Target, a ParE-like toxin of a Cupriavidus toxin/antitoxin system: MKLLWTPQALKQRIAIRSFIAQHDPIAAVRMERRLNEAAARLLHFPELGTASRCTGAREYVAHEHYRLIYEFNEGVIWIIGIAHTSRRSL

Starting antibody Fv: VH: EVQLQQSGAEIVRSGASVKLSCAASGFTYGDGFIHWVKQRPEQGLEWIGWIYLYNGRTAYAPKFQGKATMTADTSSNTAYLQLSRLTSEDTAVYFCNGDVVWFGPDAESYWGQGTTLTVSS VL: DVLMTQTPLSLPVSLGDQASISCRSSQSLLNDFGENLLEWYLQKPGQSPKLLIYKASNRASGVPDRFSGSGSGTDFTLKISRVEAEDLGVYYCFQMYELPLTFGGGTKLEIK

Predicted complex (target, then binder):
């Protein structure tokens, strides 16, 4: 079982950290830790996220403000994005 | 300032193809959906399809399958809609629409200004 | 395909009136997160559509609170508590629950 982050998802982690750090640098570090812990839970329980009817991706609520967007195939979990929970979802 | 800037009006002959563009400024394409929407003169809005930027998958309304091709180029920050084998039915305004904010609590949805396509026989 | 039926097709009002626009879907738009995947748009003459309401009841950024959305499942309503001149135009509902995504036919809000 592997868990991998796309380059795009890594860019989004950095952007989220920078956005939060503008106001609260301690909260930014805490959020990055929570996103990593959520991803680690998916490694043990890859079907925790809700499958999208339209996109073929799964969404896992990592925090009240952020969802991990991922795909799970053939023993590999790809974290392909991070979305704010107020964002449009399908 | 965040905006979607669409390419200029096109007049093209029946049977030809055209490629319309939608460039983002003030943000970088890389996540969410880019939608394309058609509006014929004095008619309603019609969904053409979307490209899901997280994994590159596309979906088209059945009437546009084979007619429309959507692509996105993240290096140029531009989305494209190609329309083939044009007929008078393709004469319309074409809009692009995309999600913009990936980190804020407020929903923002940006629309391009529209591109007018006129198909001449 | 999900059919989106808007009523009325035309809604003449006087400024200051309350306006109410209905949108019905041929199937439920409620997703597994308990969200109704229904949006409302206003298109003013010569302009692009502008998002008013997302997920049936949430106002988009910058939208005045005289706009409110309600409903769940298959029946949705957009209300304008006091119509102003800037509110005139065509209103569309849009479902994002099932492919192909579909708009309602539109409701023209105009001065009587």
């Amino acid at each position: 079982m592997k868990l991998l982050w796309t380059p795009q998802a890594l860019k989004q982690r950095i952007a989220i950290r920078s956005f939060i750090a503008q106001h609260d640098p301690i909260a930014a570090v805490r959020m990055e830790r929570r996103l990593n812990e959520a991803a680690a839970r998916l490694l043990h329980f890859p079907e925790l996220g809700t499958a999208s009817r339209c996109t073929g991706a799964r969404e896992y609520v990592a925090h009240e403000h952020y969802r991990l967007i991922y795909e799970f195939n053939e023993g590999v979990i790809w974290i392909i994005g991070i979305a704010h929970t107020s964002r449009r979802s399908l | 300032e965040v905006q979607l800037q669409q390419s200029g009006a096109e007049i093209v002959r029946s049977g030809a193809s055209v490629k319309l563009s939608c460039a983002a400024s003030g943000f970088t394409y890389g996540d969410g959906f880019i939608h394309w929407v058609k509006q014929r003169p004095e008619q309603g809005l019609e969904w053409i399809g979307w490209i899901y930027l997280y994994n590159g998958r596309t979906a088209y309304a059945p009437k546009f399958q084979g007619k429309a091709t959507m692509t996105a180029d993240t290096s140029s920050n531009t989305a494209y809609l190609q329309l083939s084998r044009l007929t008078s039915e393709d004469t319309a305004v074409y809009f692009c629409n995309g999600d913009v904010v990936w980190f804020g609590p407020d929903a923002e949805s940006y629309w391009g200004q529209g591109t007018t396509l006129t198909v001449s026989s | 395909d999900v059919l989106m039926t808007q009523t009325p097709l035309s809604l003449p009002v006087s400024l200051g009136d309350q306006a109410s626009i209905s949108c019905r879907s041929s199937q439920s738009l409620l997703n597994d997160f308990g969200e109704n995947l229904l949006e409302w748009y206003l298109q003013k003459p010569g302009q692009s559509p502008k998002l008013l309401i997302y997920k049936a009841s949430n106002r988009a950024s910058g939208v005045p609170d005289r706009f409110s959305g309600s409903g769940s499942g298959t029946d949705f309503t957009l209300k304008i508590s006091r119509v102003e001149a800037e509110d005139l135009g065509v209103y569309y509902c849009f479902q994002m629950y099932e492919l192909p995504l579909t708009f309602g036919g539109g409701t023209k809000l105009e001065i009587k």

The site took in a target helix (Q8 to F19), several strands, a loop (R53 to T55) and the arginine-bearing tail (T85 to L90). Numbering is sequential along each chain and follows no antibody scheme. All structures and binding outcomes were computed, and none was tested by experiment.

## Mutant 1

Heavy-chain Y54N replaced a ring lying against target I80, and light-chain Y54R one that grazed target S86. Basically, the pair left predicted binding where it was, and the starting design remained the running best. The asparagine hydrogen-bonded to target Q8 and the I80 backbone, while the arginine lay against target R88. New bonds and charge repulsion may have cancelled out.

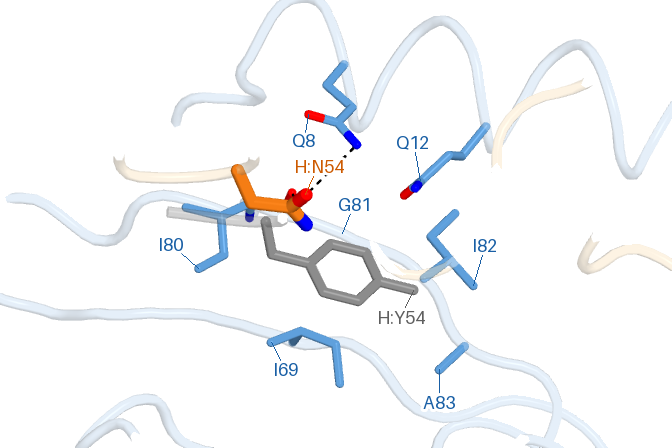
Heavy-chain Y54N near target Q8 and I80, with the old side chain gray, the new one orange and target residues blue. In every panel, a dashed line is a polar contact in that particular model; the description keeps to bonds found in a majority of the models.

## Mutant 2

Heavy-chain F33Y altered a ring resting on target T55 and L90, and light-chain F33N removed one covering target T50, E59, V61 and R67. What the pair did to predicted binding was strengthen it, and both mutations were carried forward. The tyrosine kept both contacts, while the asparagine only brushed target T50, E59 and V61. A small polar residue may have suited that partly charged patch, though neither mutation was tested alone.

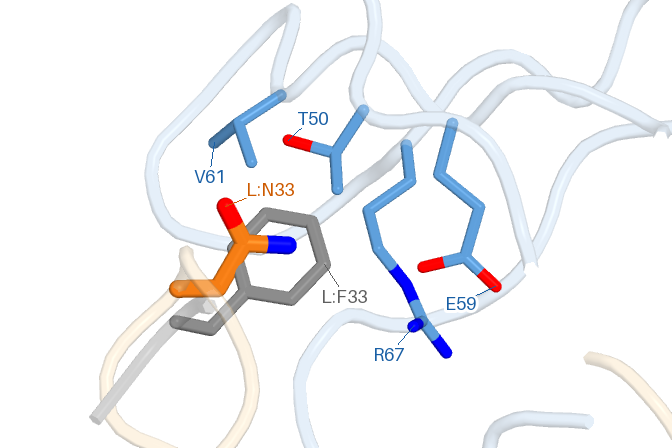
Light-chain F33N beside target T50, E59, V61 and R67.

## Mutant 3

Heavy-chain R57H changed the salt-bridge partner of target E71, and light-chain L99M a leucine touching target C54. Under this variant, interaction with the target was predicted to be disfavoured. Methionine kept its contact, but histidine found no lasting partner. Being shorter and mostly neutral, it probably could not stand in for arginine.

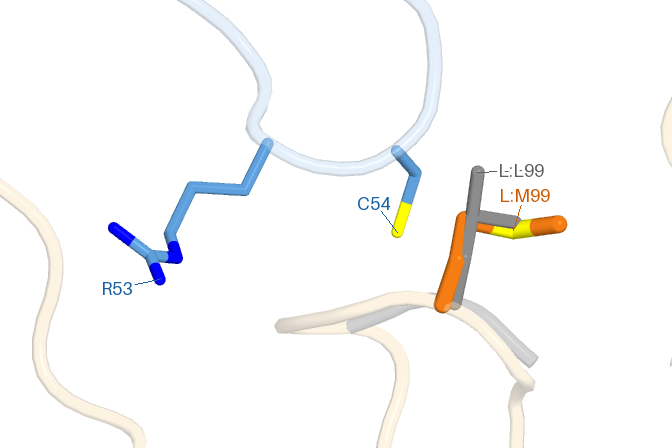
Light-chain L99M beside target R53 and C54.

## Mutant 4

Heavy-chain Y29F and P105L replaced a tyrosine against target K11 and a proline skimming target H84 and S86. Relative to the running best, this mutant was expected to bind worse. Leucine settled against target F19 and H84, but phenylalanine made no steady contact. Losing the hydroxyl, or proline's restraint on the loop, may have outweighed the new packing.

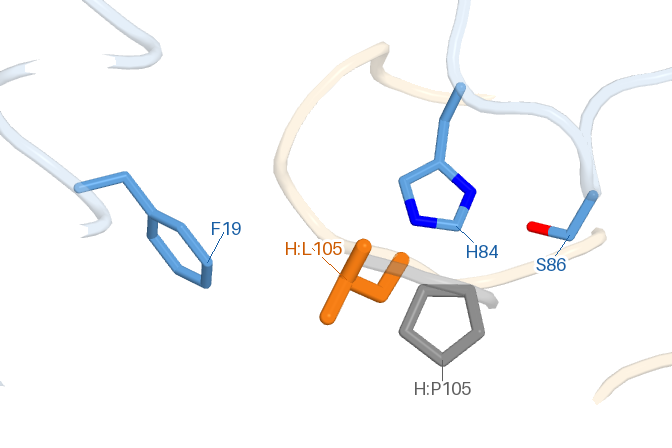
Heavy-chain P105L with target F19, H84 and S86.

## Mutant 5

Heavy-chain Y33F restored the original ring at target T55 and L90, while heavy-chain Y54V shortened a residue touching target Q8. Grafting these onto the running best greatly loosened its predicted grip. The binder could not be placed reliably, so no contacts explained the loss or showed which mutation mattered.

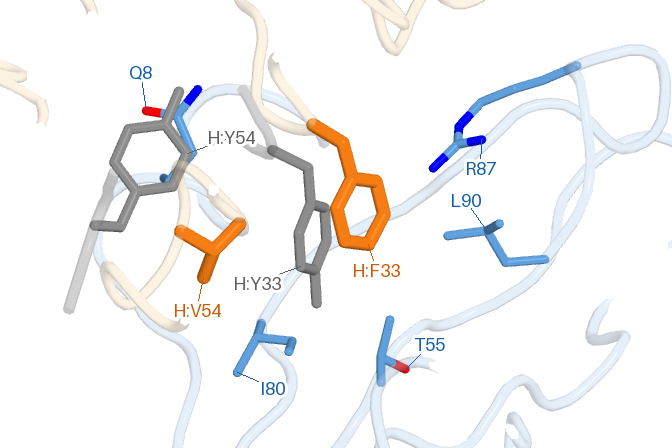
Heavy-chain Y33F and Y54V with target Q8, T55, I80 and L90.

## Mutant 6

Heavy-chain W102Y shrank a ring on target A15 and I16, and light-chain L101M changed a neighbour of target C54. Once both were in place, the modelled binder held the target about as before, and neither was kept. Methionine preserved its contact, while tyrosine merely grazed target H84. The contacts did not clearly explain why lost helix packing cost so little.

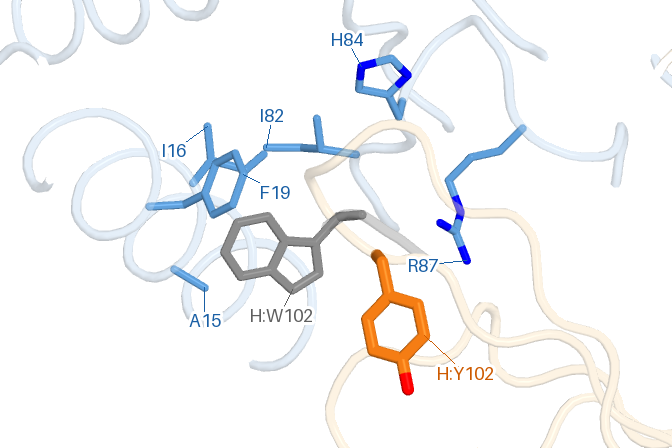
Heavy-chain W102Y near target A15, I16 and H84.

## Mutant 7

Heavy-chain G98I enlarged a glycine just within reach of target R88, and light-chain N33S shortened a residue brushing target T50, E59 and V61. Basically, the pair pushed predicted binding downward. Serine hydrogen-bonded to target T50, but isoleucine held no contact, and heavy-chain H35 came away from target L90. Bulk at the base of CDR-H3 may have disturbed its neighbours.

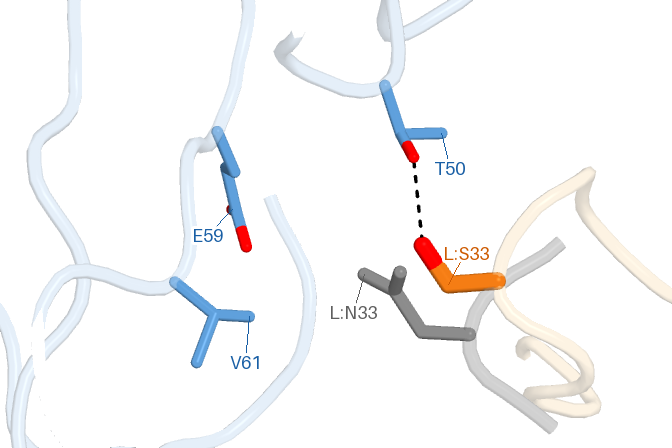
Light-chain N33S beside target T50, E59 and V61.

## Mutant 8

Light-chain Y54E replaced a tyrosine that lay on target S86 and R87 and hydrogen-bonded to the S86 backbone. Light-chain Y97F altered a ring against target R53. What these did to computed binding was weaken it. Phenylalanine kept its packing, while glutamate scarcely reached target R88. Complementary charge apparently could not repay the lost tail contacts, although the missing hydroxyl at light-chain 97 may also have counted.

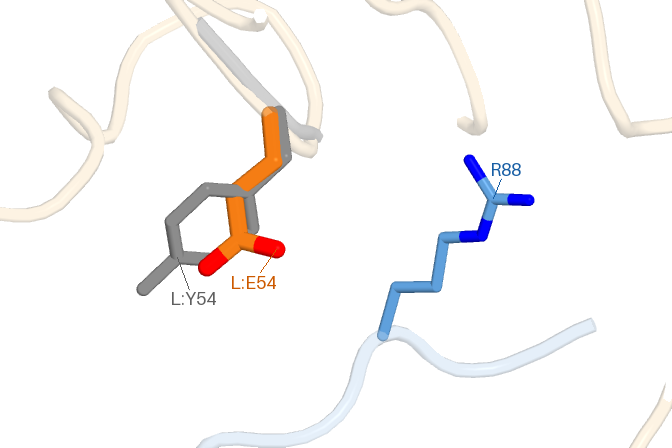
Light-chain Y54E near target R88, with the old binder laid onto the new pose.

## Mutant 9

Heavy-chain Y33M removed the ring on target T55 and L90, and heavy-chain G98M added a side chain near target R88. Under this variant, the modelled interaction was disfavoured. No dependable structure of the complex emerged, leaving lost aromatic packing and crowding at the glycine as conjectures.

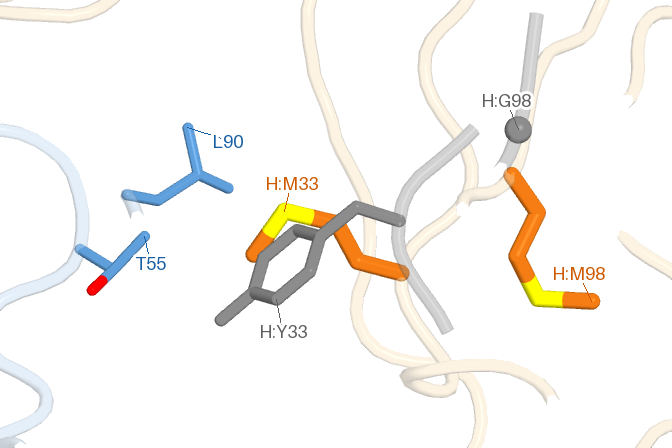
Heavy-chain Y33M and G98M with target T55 and L90.

## Mutant 10

Heavy-chain Y29H and light-chain D32L changed residues resting on target K11 and T50, respectively. Relative to the running best, this mutant was predicted to bind about the same, and it was set aside. Histidine retained the lysine contact, while leucine touched the threonine only lightly. A polar ring seemed an adequate substitute for this tyrosine.

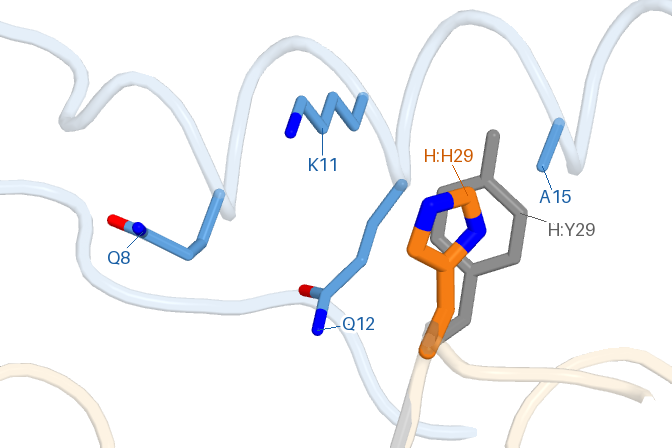
Heavy-chain Y29H beside target Q8, K11, Q12 and A15.

## Mutant 11

Light-chain E98Y and L99Y replaced a glutamate salt-bridged to target R53 and a leucine against target C54. Grafting the two tyrosines onto the running best sharply loosened its computed grip. The binder's placement was uncertain. Tyrosine cannot form the salt bridge, however, and two large rings may have crowded this target loop.

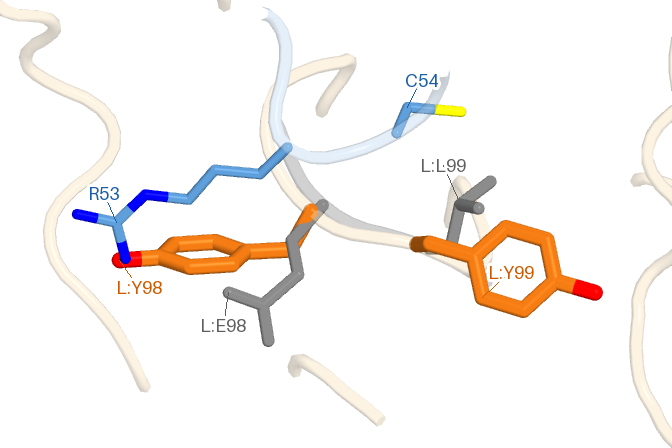
Light-chain E98Y and L99Y with target R53 and C54.

## Mutant 12

Heavy-chain G98Y and D106E enlarged residues in glancing contact with target R88 and R87, respectively. With both in place, the binder was predicted to hold the target more loosely. The glutamate's backbone hydrogen-bonded to target R87, but tyrosine found no steady partner. Every replacement of this glycine had accompanied a loss, suggesting a need for its small size or flexibility.

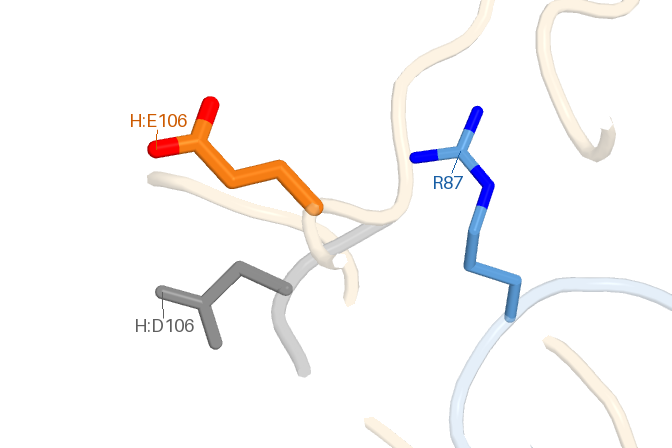
Heavy-chain D106E near target R87, with the old binder laid onto the new pose.

## Mutant 13

Heavy-chain D31N neutralized a residue with no lasting target contact, and light-chain D32E lengthened one against target T50. Basically, the pair pushed predicted binding upward, and both joined the running best. Asparagine brushed target R88, S89 and L90, glutamate kept its contact, and heavy-chain W50 gained packing on target L90. The tail may have sat better, though these small changes gave no clear explanation.

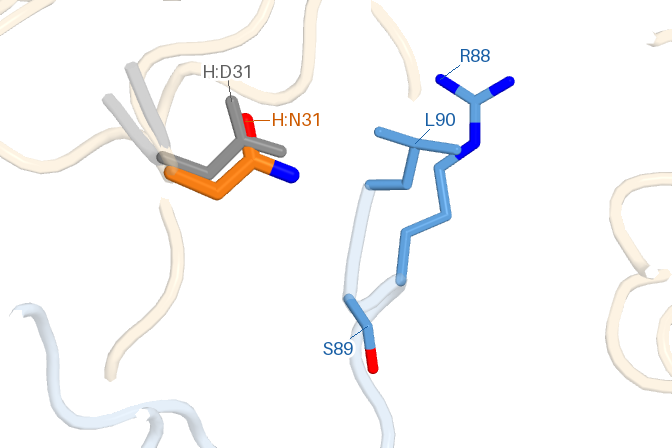
Heavy-chain D31N beside target R88, S89 and L90.

## Mutant 14

Heavy-chain W50F shrank a ring on target T55 and L90, and light-chain Y97F altered one that both touched and hydrogen-bonded to target R53. What the pair did to modelled binding was weaken it. The binder shifted, with heavy-chain F50 meeting target C54 and L90, and light-chain F97 bonding to target R53 through its own backbone. Either original residue may have helped set the docking position.

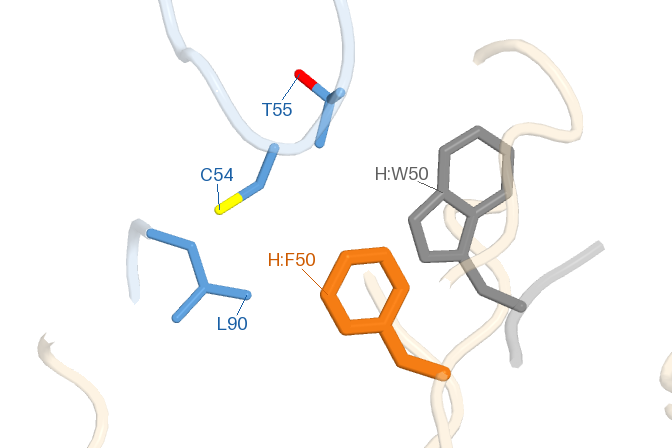
Heavy-chain W50F with target C54, T55 and L90.

## Mutant 15

Heavy-chain Y54R replaced the ring on target Q8, and heavy-chain G104R a glycine skimming target H84, S86 and R87. Under this variant, interaction was expected to be disfavoured. The first arginine lay against target T6, the second grazed target H84, and heavy-chain F103 lost target F19 and Y66. A bulky cation near the basic tail may have displaced CDR-H3.

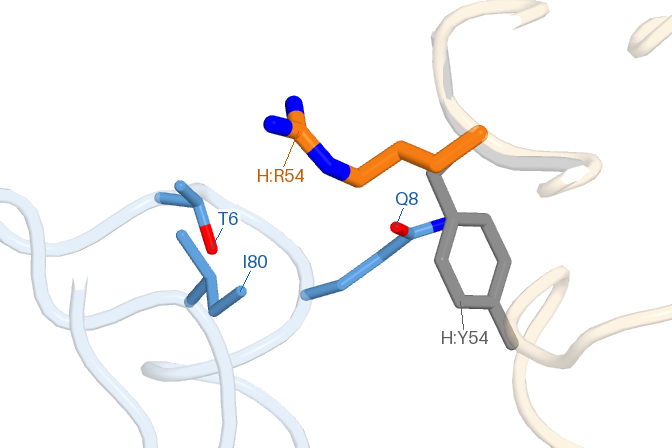
Heavy-chain Y54R near target T6, Q8 and I80.

## Mutant 16

Light-chain N33K changed a hydrogen-bond partner of target T50, and light-chain Y54R a ring on target S86. Relative to the running best, this mutant was predicted to bind far worse. It gave no trustworthy arrangement of the complex. The same arginine had been tolerated in mutant 1, so the lysine, or the combined positive charge near target arginines, was the likelier cause.

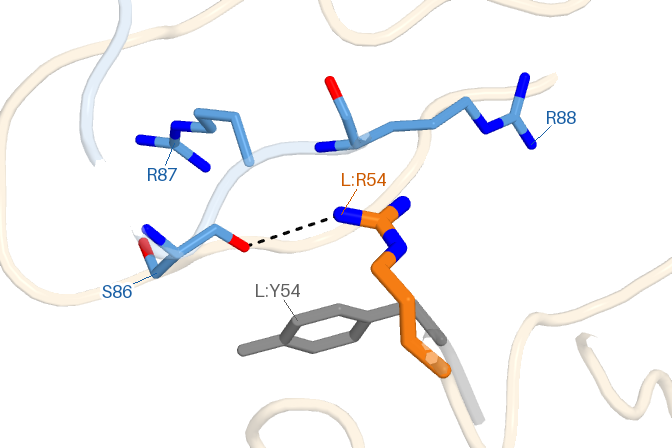
Light-chain Y54R with target S86, R87 and R88.

## Mutant 17

Heavy-chain S109I replaced a serine hydrogen-bonded to target R88, and light-chain Y54N the framework ring on target S86. Grafting these onto the running best greatly improved its predicted grip, and both were kept. Isoleucine lay against target R88, asparagine hydrogen-bonded to the target S86 backbone, and light-chain K55 gained a bond to target S89. Packing along arginine's carbon chain and polar bonds to the tail may together have secured it.

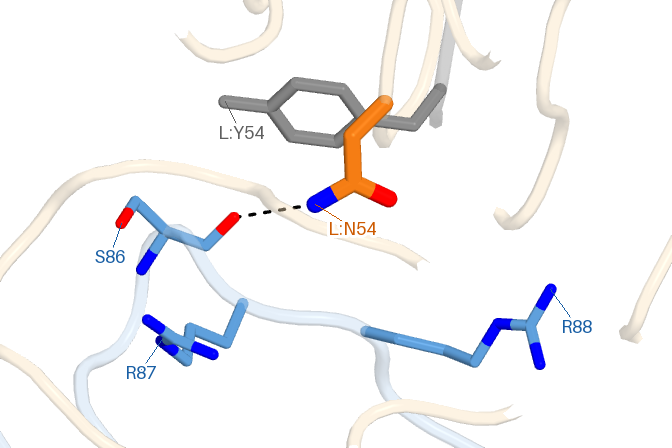
Light-chain Y54N with target S86, R87 and R88.

## Mutant 18

Heavy-chain V101I enlarged a residue whose backbone bonded to target R87, and light-chain N54Y restored tyrosine where asparagine bonded to the target S86 backbone. Once both were in place, the modelled binder held the target far more loosely. Both bonds survived, but heavy-chain Y29 lost its bond to target Q12, and heavy-chain H35 its packing on target L90. Extra bulk at either position may have unsettled the wider interface.

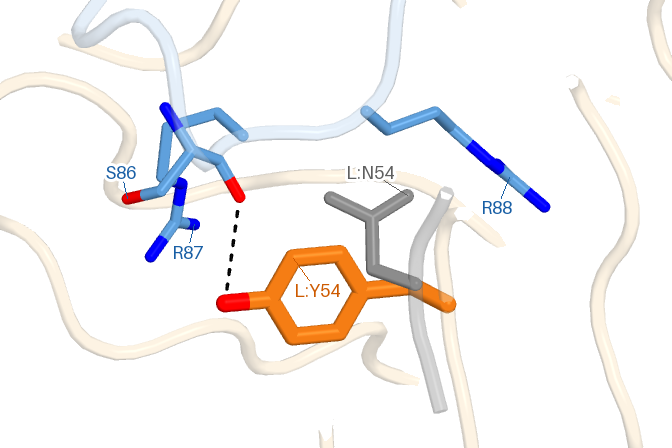
Light-chain N54Y with target S86, R87 and R88.

## The best design and its interface

Mutant 17 was the overall best, with predicted binding far better than at the start. It carried heavy-chain D31N, F33Y and S109I, and light-chain D32E, F33N and Y54N.

Final sequence: VH: EVQLQQSGAEIVRSGASVKLSCAASGFTYGNGYIHWVKQRPEQGLEWIGWIYLYNGRTAYAPKFQGKATMTADTSSNTAYLQLSRLTSEDTAVYFCNGDVVWFGPDAEIYWGQGTTLTVSS VL: DVLMTQTPLSLPVSLGDQASISCRSSQSLLNENGENLLEWYLQKPGQSPKLLINKASNRASGVPDRFSGSGSGTDFTLKISRVEAEDLGVYYCFQMYELPLTFGGGTKLEIK

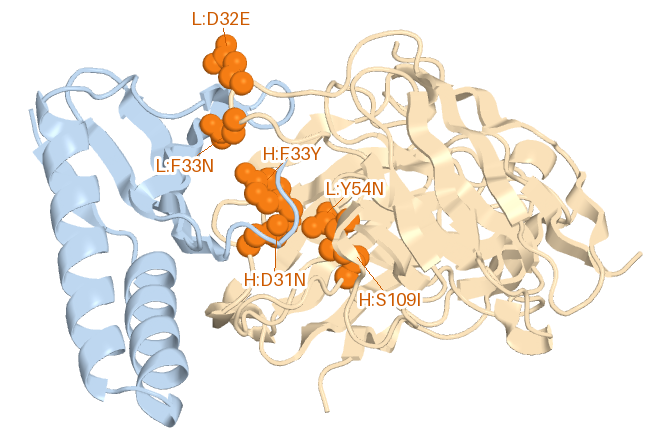
The whole final complex, with the target pale blue, the binder pale orange and side chains that differ from the start as orange spheres.

The predictions favoured a binder that enclosed the target's tail. Target R88 received a salt bridge from light-chain E39, hydrogen bonds from light-chain Y41 and heavy-chain H35 and N97, and nonpolar packing from heavy-chain I109 and light-chain M96. Acidic heavy-chain D99 paired with target R87, while polar light-chain N54, K55 and N58 bonded to the tail's backbone.

Around this core, they favoured large aromatics at heavy-chain 33 and 50 against target T55, arginine at heavy-chain 57 opposite target E71, and the rings of heavy-chain Y29, W102, F103 and P105 along the helix. Light-chain Y97, E98 and L99 supplied a ring, an acid and an aliphatic group for target R53 and C54, while light-chain E32 and N33 suited the polar surface at target T50.

The predictions argued against enlarging heavy-chain G98, removing the salt bridges to target R53 and E71, and adding positive charges in pairs. Because every mutant carried two mutations, these preferences remained inferences about individual positions.